Designing a minibinder for a DUF7684 domain

The target is a bacterial DUF7684 domain-containing protein.

Target sequence: MEYVHLPSGSTLPTISSEPRRIIVLIAQEVEARWQDKVSDWIVDSGCLYMMAWGEKCVTWDDSVDHAKLRRFEYGEVPDERFVMTTWHENEPLCEVFFHARLCAFHPTVPLPVLTIVDITSEPREEAIRALHLAEKSELLEDVPEDPRQLPFRERLRNLLGRK

Starting binder: MEWIRNFLKSFELKELSIEEFESDGMTFYEVKALDEEGQDVVLLFFYDPRRKKYYLVVAVRDKETGKWYHRVFSSKYRKHFE

A model of the two together, with the target as the first chain:
């Protein structure tokens, strides 16, 4: 696991370009122009799967998707270059680490590197590494199923029917 | 894998490959398939013994936008995946 401390508005560090998963932790307000720059930097890093967690994390899904599209002038993106994006609301950070470890795959490209981009005023690398390690080793309490949720097979058919 | 093939048939998915592999002490099945329109669908099946849940991760391409979508499905009951 790589850790990048990235205070809001700061200069973006150099990062090698290689296939990776990125968790973006958002613990500060960010300006839209800077968010666009970080999103471009994420795509340039070789990231093919981005997971956003924290305040207004859904906006990072859009921002990274647009950064990918800008590189292809909003045209067709080759299968090996598309970027998966997710946002994680109303769940603890350990669930995002579970998702990153077991669920965050790319259909055509292996993703051996996990990088944490931590948008916060103070670095917290030791705490984040401890949480990452704890997710793997601890029994996590499960979230109860929503009884109003459609049956599994119906939800899957709805997903597959998107065209 | 008979149950995976039955699963694919029940969703009108054409099998391209099924690969079994081990990771983190768990068995994974990666399935590549095509929908009825020839679009790629990738499915990842695994059981997490710590959570006692069966997981299915699906990646499918939205034909209208060209964007890949993924969803995670889980259940404590294997029969929900049959």
């Amino acid at each position: 696991m790589e850790y990048v401390h990235l205070p809001s508005g700061s200069t973006l560090p150099t990062i090698s370009s290689e296939p990776r998963r990125i968790i973006v932790l958002i613990a500060q307000e960010v300006e839209a122009r800077w968010q666009d720059k970080v999103s471009d930097w994420i795509v340039d890093s070789g990231c093919l799967y981005m997971m956003a967690w924290g305040e207004k994390c859904v906006t990072w899904d859009d921002s990274v998707d647009h950064a990918k599209l800008r590189r292809f002038e909003y045209g067709e993106v080759p299968d090996e270059r598309f970027v998966m994006t997710t946002w994680h609301e109303n769940e603890p950070l350990c669930e995002v680490f579970f998702h990153a470890r077991l669920c965050a795959f790319h259909p055509t490209v292996p993703l051996p590197v996990l990088t944490i981009v931590d948008i916060t005023s103070e670095p917290r690398e030791e705490a984040i590494r401890a949480l990452h390690l704890a997710e793997k080793s601890e029994l996590l309490e499960d979230v109860p199923e929503d009884p109003r949720q459609l049956p599994f097979r119906e939800r899957l058919r709805n997903l597959l029917g998107r065209k | 894998m008979e149950w995976i093939r039955n699963f694919l048939k029940s969703f009108e998915l054409k099998e391209l490959s099924i690969e079994e592999f081990e990771s983190d002490g768990m068995t994974f099945y990666e399935v590549k398939a095509l929908d009825e329109e020839g679009q790629d669908v990738v499915l990842l099946f695994f059981y997490d013994p710590r959570r006692k849940k069966y997981y299915l991760v699906v990646a499918v391409r939205d034909k209208e936008t060209g964007k890949w979508y993924h969803r995670v499905f889980s259940s404590k009951y294997r029969k929900h995946f049959e």

Every structure and outcome here is a computational prediction, and none comes from an assay.

1. The binder's Ser10, in its first helix, hydrogen-bonds to target Arg153 and Arg157, while its loop residue Glu64 grazes target Lys163. Do Ser10Met and Glu64Asp compromise binding? Yes, predicted binding suffers. Met10 rests against Arg153 without either hydrogen bond, and Asp64 finds no steady partner. Losing those bonds may be the cost.

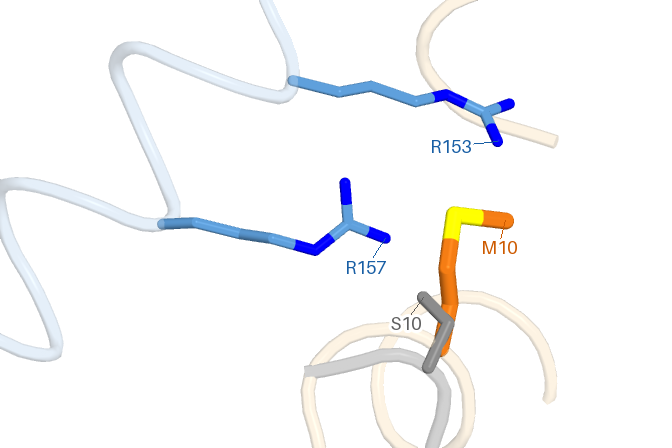
Ser10Met beside target Arg153 and Arg157, with the old side chain gray, the new one orange and target residues blue. Dashes in these pictures mark polar contacts in a single prediction; the text counts only contacts that most of the models share.

2. Binder Phe11 lies against target Arg153, Leu156, Arg157 and Leu160, and Phe46 covers target Leu102 and Cys103. Would a Phe11Tyr, Phe46Arg and Glu64Arg variant be a stronger or weaker candidate? Much weaker, the prediction suggests. No reliable pose emerges. Putting a charge on the greasy patch under position 46 is one plausible cause.

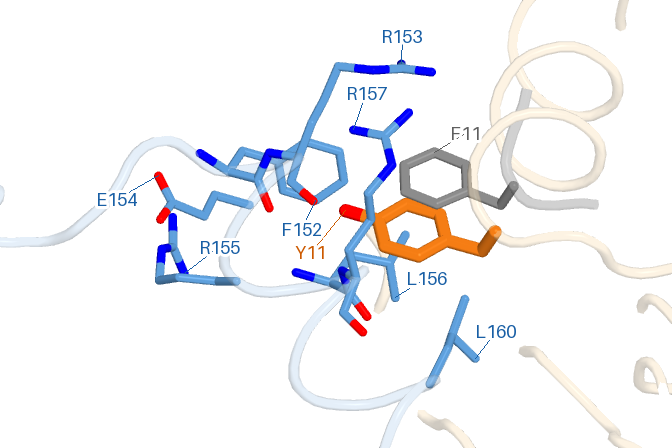
Phe11Tyr laid onto the earlier pose, near target Arg153, Leu156, Arg157 and Leu160.

3. Binder Glu37, in a loop, forms a salt bridge with target Lys163, and Tyr69 leans on target Arg162. How do Glu37Gly and Tyr69Phe alter the interaction? They leave its predicted strength about the same. The bridge disappears and Phe69 only brushes target Leu159, so neither original contact seems essential. The starting design stays.

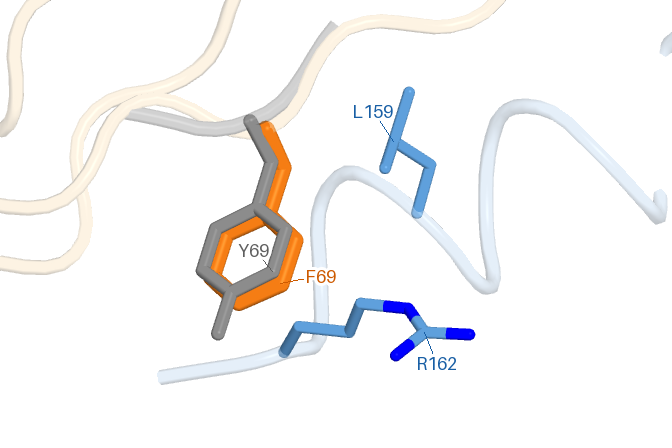
Tyr69Phe with target Leu159 and Arg162.

4. The binder's loop residue Arg50 touches target Glu138 and Leu139, hydrogen-bonding to the former's backbone. Its Phe73 sits against target Phe152, Arg155, Leu156 and Leu159. Do Arg50Gln and Phe73Met make the binder stickier? No, it is predicted to be far less sticky. The complex has no dependable pose. Losing arginine's reach, the ring's broad surface or both could be responsible.

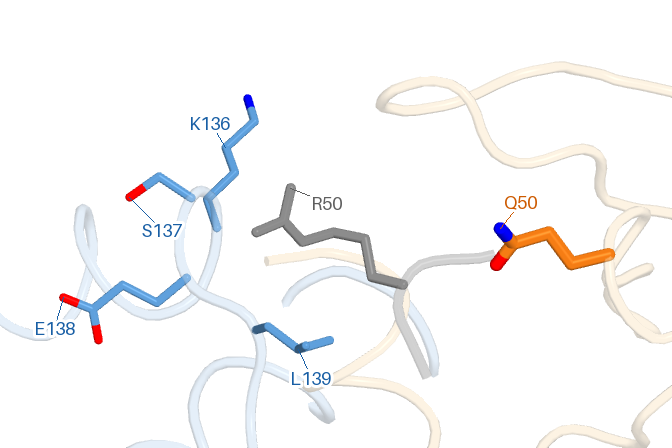
Arg50Gln laid onto the earlier pose, near target Glu138 and Leu139.

5. Binder Leu56, on the fourth strand, contacts target Phe152. Would Leu56Phe, with Glu64Tyr at the edge near target Lys163, tighten or loosen the grip? Loosen it, as modelled. Phe56 meets the same partner, Tyr64 makes no lasting contact, and binder Ser10 loses its bond to target Arg157. The extra bulk apparently buys nothing.

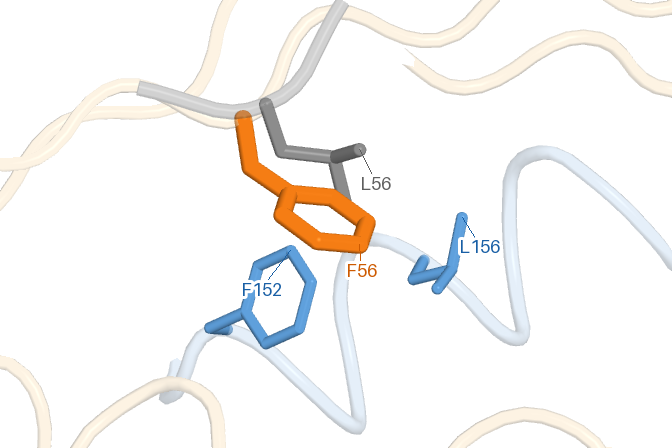
Leu56Phe with target Phe152 and Leu156.

6. Binder Asp24 pairs with target Arg101 and Lys136. On the fifth strand, His70 touches target Met84 and hydrogen-bonds to Tyr49, while Arg71 lies on target Leu159. Do Asp24Glu, His70Gln and Arg71Gln make the association less stable? No, it is computed to be more stable, and this becomes the best design so far. The longer Glu24 gives up Lys136 but keeps Arg101 and reaches target Leu102. Both glutamines preserve their predecessors' contacts. Removing a positive charge beside an arginine-rich target helix may also help.

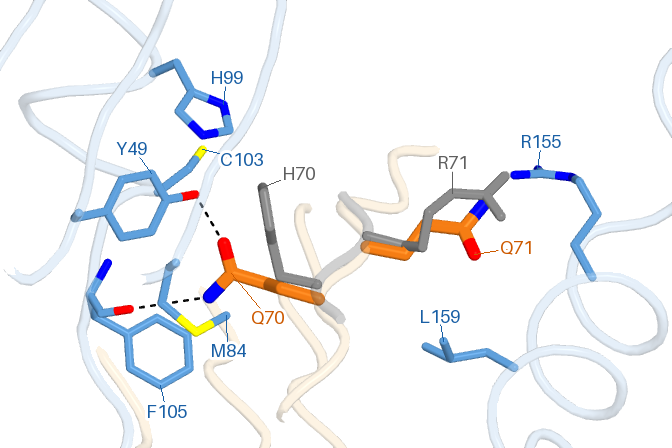
His70Gln and Arg71Gln with target Tyr49, Met84 and Leu159.

7. Binder Met26 rests on target Leu102, and Arg61 forms salt bridges with target Glu76 and Asp79. Do Met26Trp and Arg61Asn compromise binding? Yes, the prediction is weaker. Trp26 still meets Leu102, but short, neutral Asn61 hardly reaches Asp79. The missing charge pairing is a likely reason.

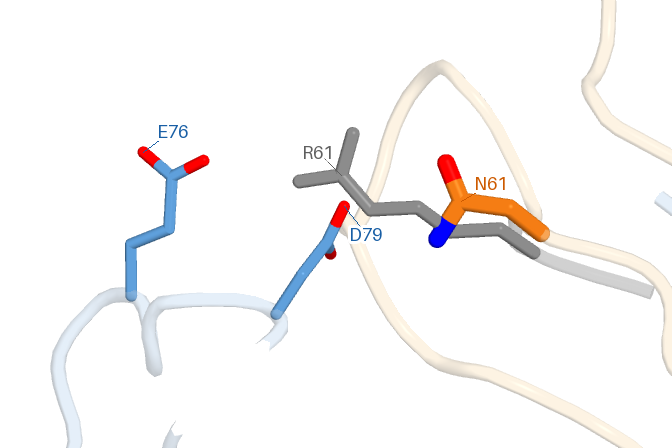
Arg61Asn with target Glu76 and Asp79.

8. Binder Ala59, on the fourth strand, only skims target Phe105 and Pro107, as His80 does target Phe152 and Arg153. Would an Ala59Met and His80Glu variant be a stronger or weaker candidate? Stronger, by prediction, so both changes are kept. Met59 extends onto target Met84, Phe105 and Pro107, probably filling hydrophobic space that alanine leaves empty. Glu80 settles against Phe152 and may contribute too.

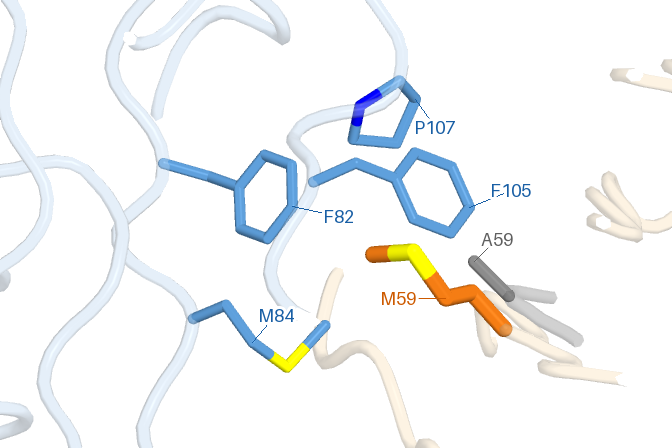
Ala59Met with target Met84, Phe105 and Pro107.

9. Binder Phe7 lies on target Phe152 and Leu156, and Lys32 hydrogen-bonds to the backbone of target Pro107. Binder Arg50 now bonds to the backbone of target Glu135 and Lys136. How do Phe7Lys, Lys32Tyr and Arg50Lys alter the interaction? It is greatly diminished in the prediction. Tyr32 keeps its bond, but Lys50 holds only Lys136. Lys7 trades hydrophobic packing for a positive charge near target Arg153, a likely source of repulsion.

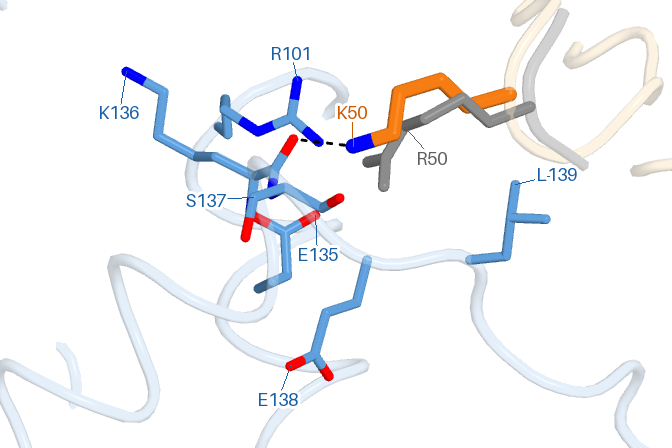
Arg50Lys with target Glu135, Lys136 and Ser137.

10. Binder Ser10 hydrogen-bonds to target Arg153, Asp48 grazes target Phe98 and Leu102, and Lys53 pairs with target Asp142. Do Ser10Asp, Asp48Asn and Lys53Leu make the binder stickier? No, far less sticky, as computed. Asp10 gains a salt bridge to Arg153 and Asn48 remains peripheral, but Leu53 loses its partner. Binder contacts with target Lys163 also fall away. These losses may outweigh the new bridge.

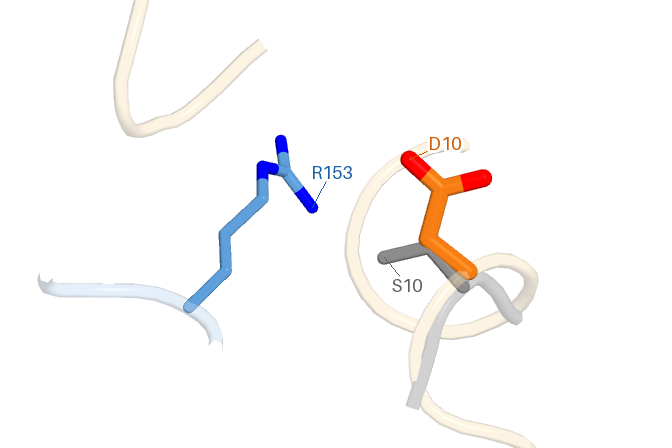
Ser10Asp with target Arg153.

11. Binder Glu24 pairs with target Arg101. On the third strand, Leu44 touches target Phe105, and Phe46 covers target Leu102 and Cys103. Would Glu24Lys, Leu44Phe and Phe46Leu tighten or loosen the grip? The model has it loosening sharply. Phe44 stays on Phe105, but Leu46 no longer reaches Cys103. Lys24 bonds to the target backbone, yet forfeits the salt bridge and sits near target Arg21. Charge reversal and thinner packing are both suspects.

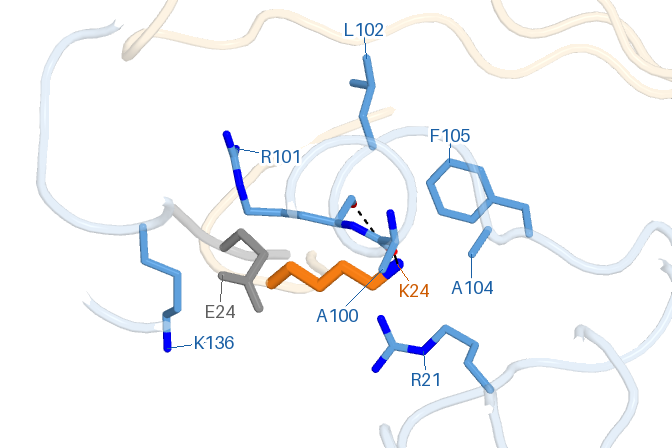
Glu24Lys with target Arg21, Ala100 and Arg101.

12. Binder Phe11 still lies along the target helix from Arg153 to Leu160, and Leu44 on target Phe105. Do Phe11Thr and Leu44Phe make the association less stable? No, predicted stability rises, and both are carried forward. Thr11 makes only glancing contact, which doesn't explain a gain. Phe44 and binder Phe21 and Phe28 now gather around Phe105, an aromatic cluster that may be the benefit. This suggests the other changes caused the drop in trial 11.

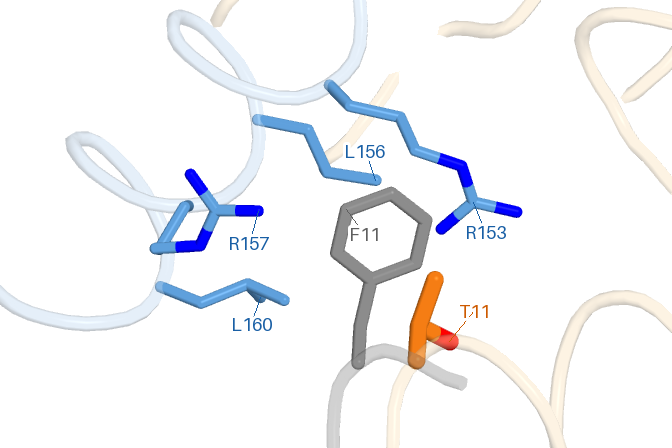
Phe11Thr with target Arg153, Leu156 and Leu160.

13. Binder Phe28 contacts target Phe105, Asp48 skims target Phe98, and Met59 spans target Phe105, His106 and Pro107. Do Phe28Tyr, Asp48Tyr and Met59Asn compromise binding? Yes, modelled binding falls. Tyr28 adds a hydrogen bond to the backbone of target Leu102, and Tyr48 bonds to target Arg101 and Glu138. But polar Asn59 largely withdraws from its hydrophobic site, which may cost more than the tyrosines supply.

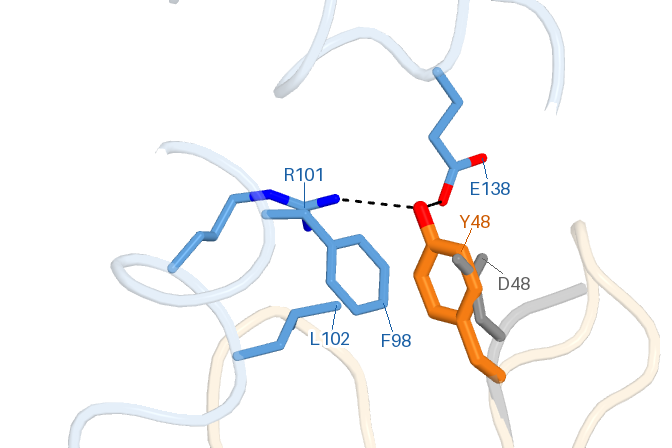
Asp48Tyr with target Phe98, Arg101, Leu102 and Glu138.

14. Binder Glu64 brushes target Lys163, while Phe73 lies among target Phe152, Arg155, Leu156 and Leu159. Would a Glu64Met and Phe73Asn variant be a stronger or weaker candidate? Far weaker, the computation indicates. Met64 has no steady partner, Asn73 scarcely meets Phe152, and the binder shifts, losing contacts with target Leu102. Together with trial 4, this points to the ring as an anchor.

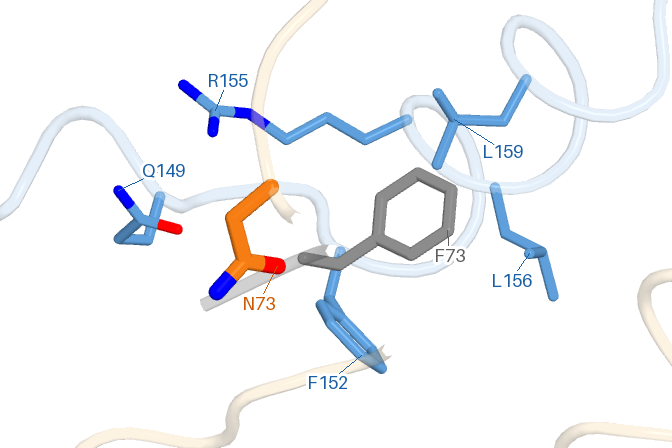
Phe73Asn with target Phe152, Arg155, Leu156 and Leu159.

15. Binder Thr11 grazes target Arg153, Leu156 and Leu160, Met26 rests on target Leu102, and Lys67 on target Phe82. How do Thr11His, Met26Ile and Lys67Arg alter the interaction? It is predicted to be enhanced, and all three stay. His11 fits against target Phe152, Arg153 and Leu156, and Ile26 keeps Leu102. Arg67 adds a salt bridge to target Asp65, though target Lys68 is close. Both the renewed packing and the bridge may help.

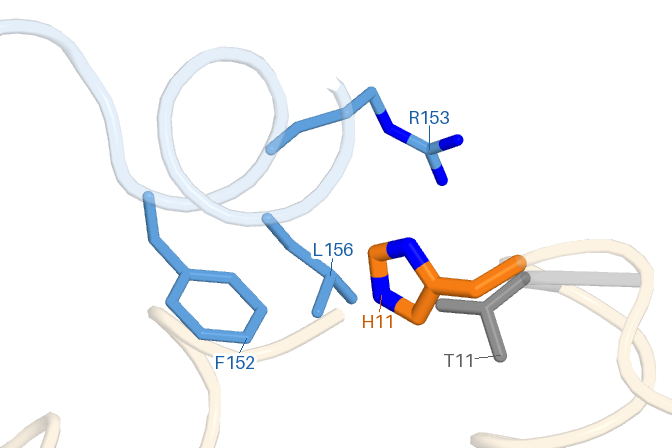
Thr11His with target Phe152, Arg153 and Leu156.

Trial 15 gives the best design overall, with a confidently modelled interface and far better predicted binding than the start. It carries Phe11His, Asp24Glu, Leu44Phe, Met26Ile, Ala59Met, Lys67Arg, His70Gln, Arg71Gln and His80Glu.

Final binder: MEWIRNFLKSHELKELSIEEFESEGITFYEVKALDEEGQDVVLFFFYDPRRKKYYLVVMVRDKETGRWYQQVFSSKYRKEFE

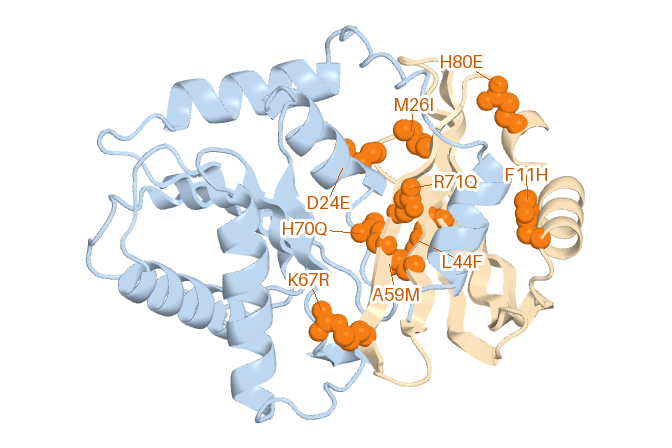
The final complex, with the target pale blue, the binder pale orange and side chains that differ from the start as orange spheres.

So what does this target want? Changes came in groups, so each position's role is an inference, but the predictions favor covering two hydrophobic areas. The target's Leu102, Cys103, Phe105 and Pro107 suit binder phenylalanines at 44 and 46 and a long nonpolar side chain at 59. The target helix bearing Phe152, Leu156 and Leu159 suits binder phenylalanines at 7 and 73, while position 11 accepts threonine or histidine.

Around these areas, the predictions favor an acid at binder position 24 for target Arg101, and positive side chains at 53, 61 and 67 for target Asp142, Asp79 and Asp65. They also favor keeping binder Ser10 and Arg50 for their hydrogen bonds. They argue against shrinking or charging the hydrophobic anchors, and against trading away existing packing or salt bridges for new polar contacts.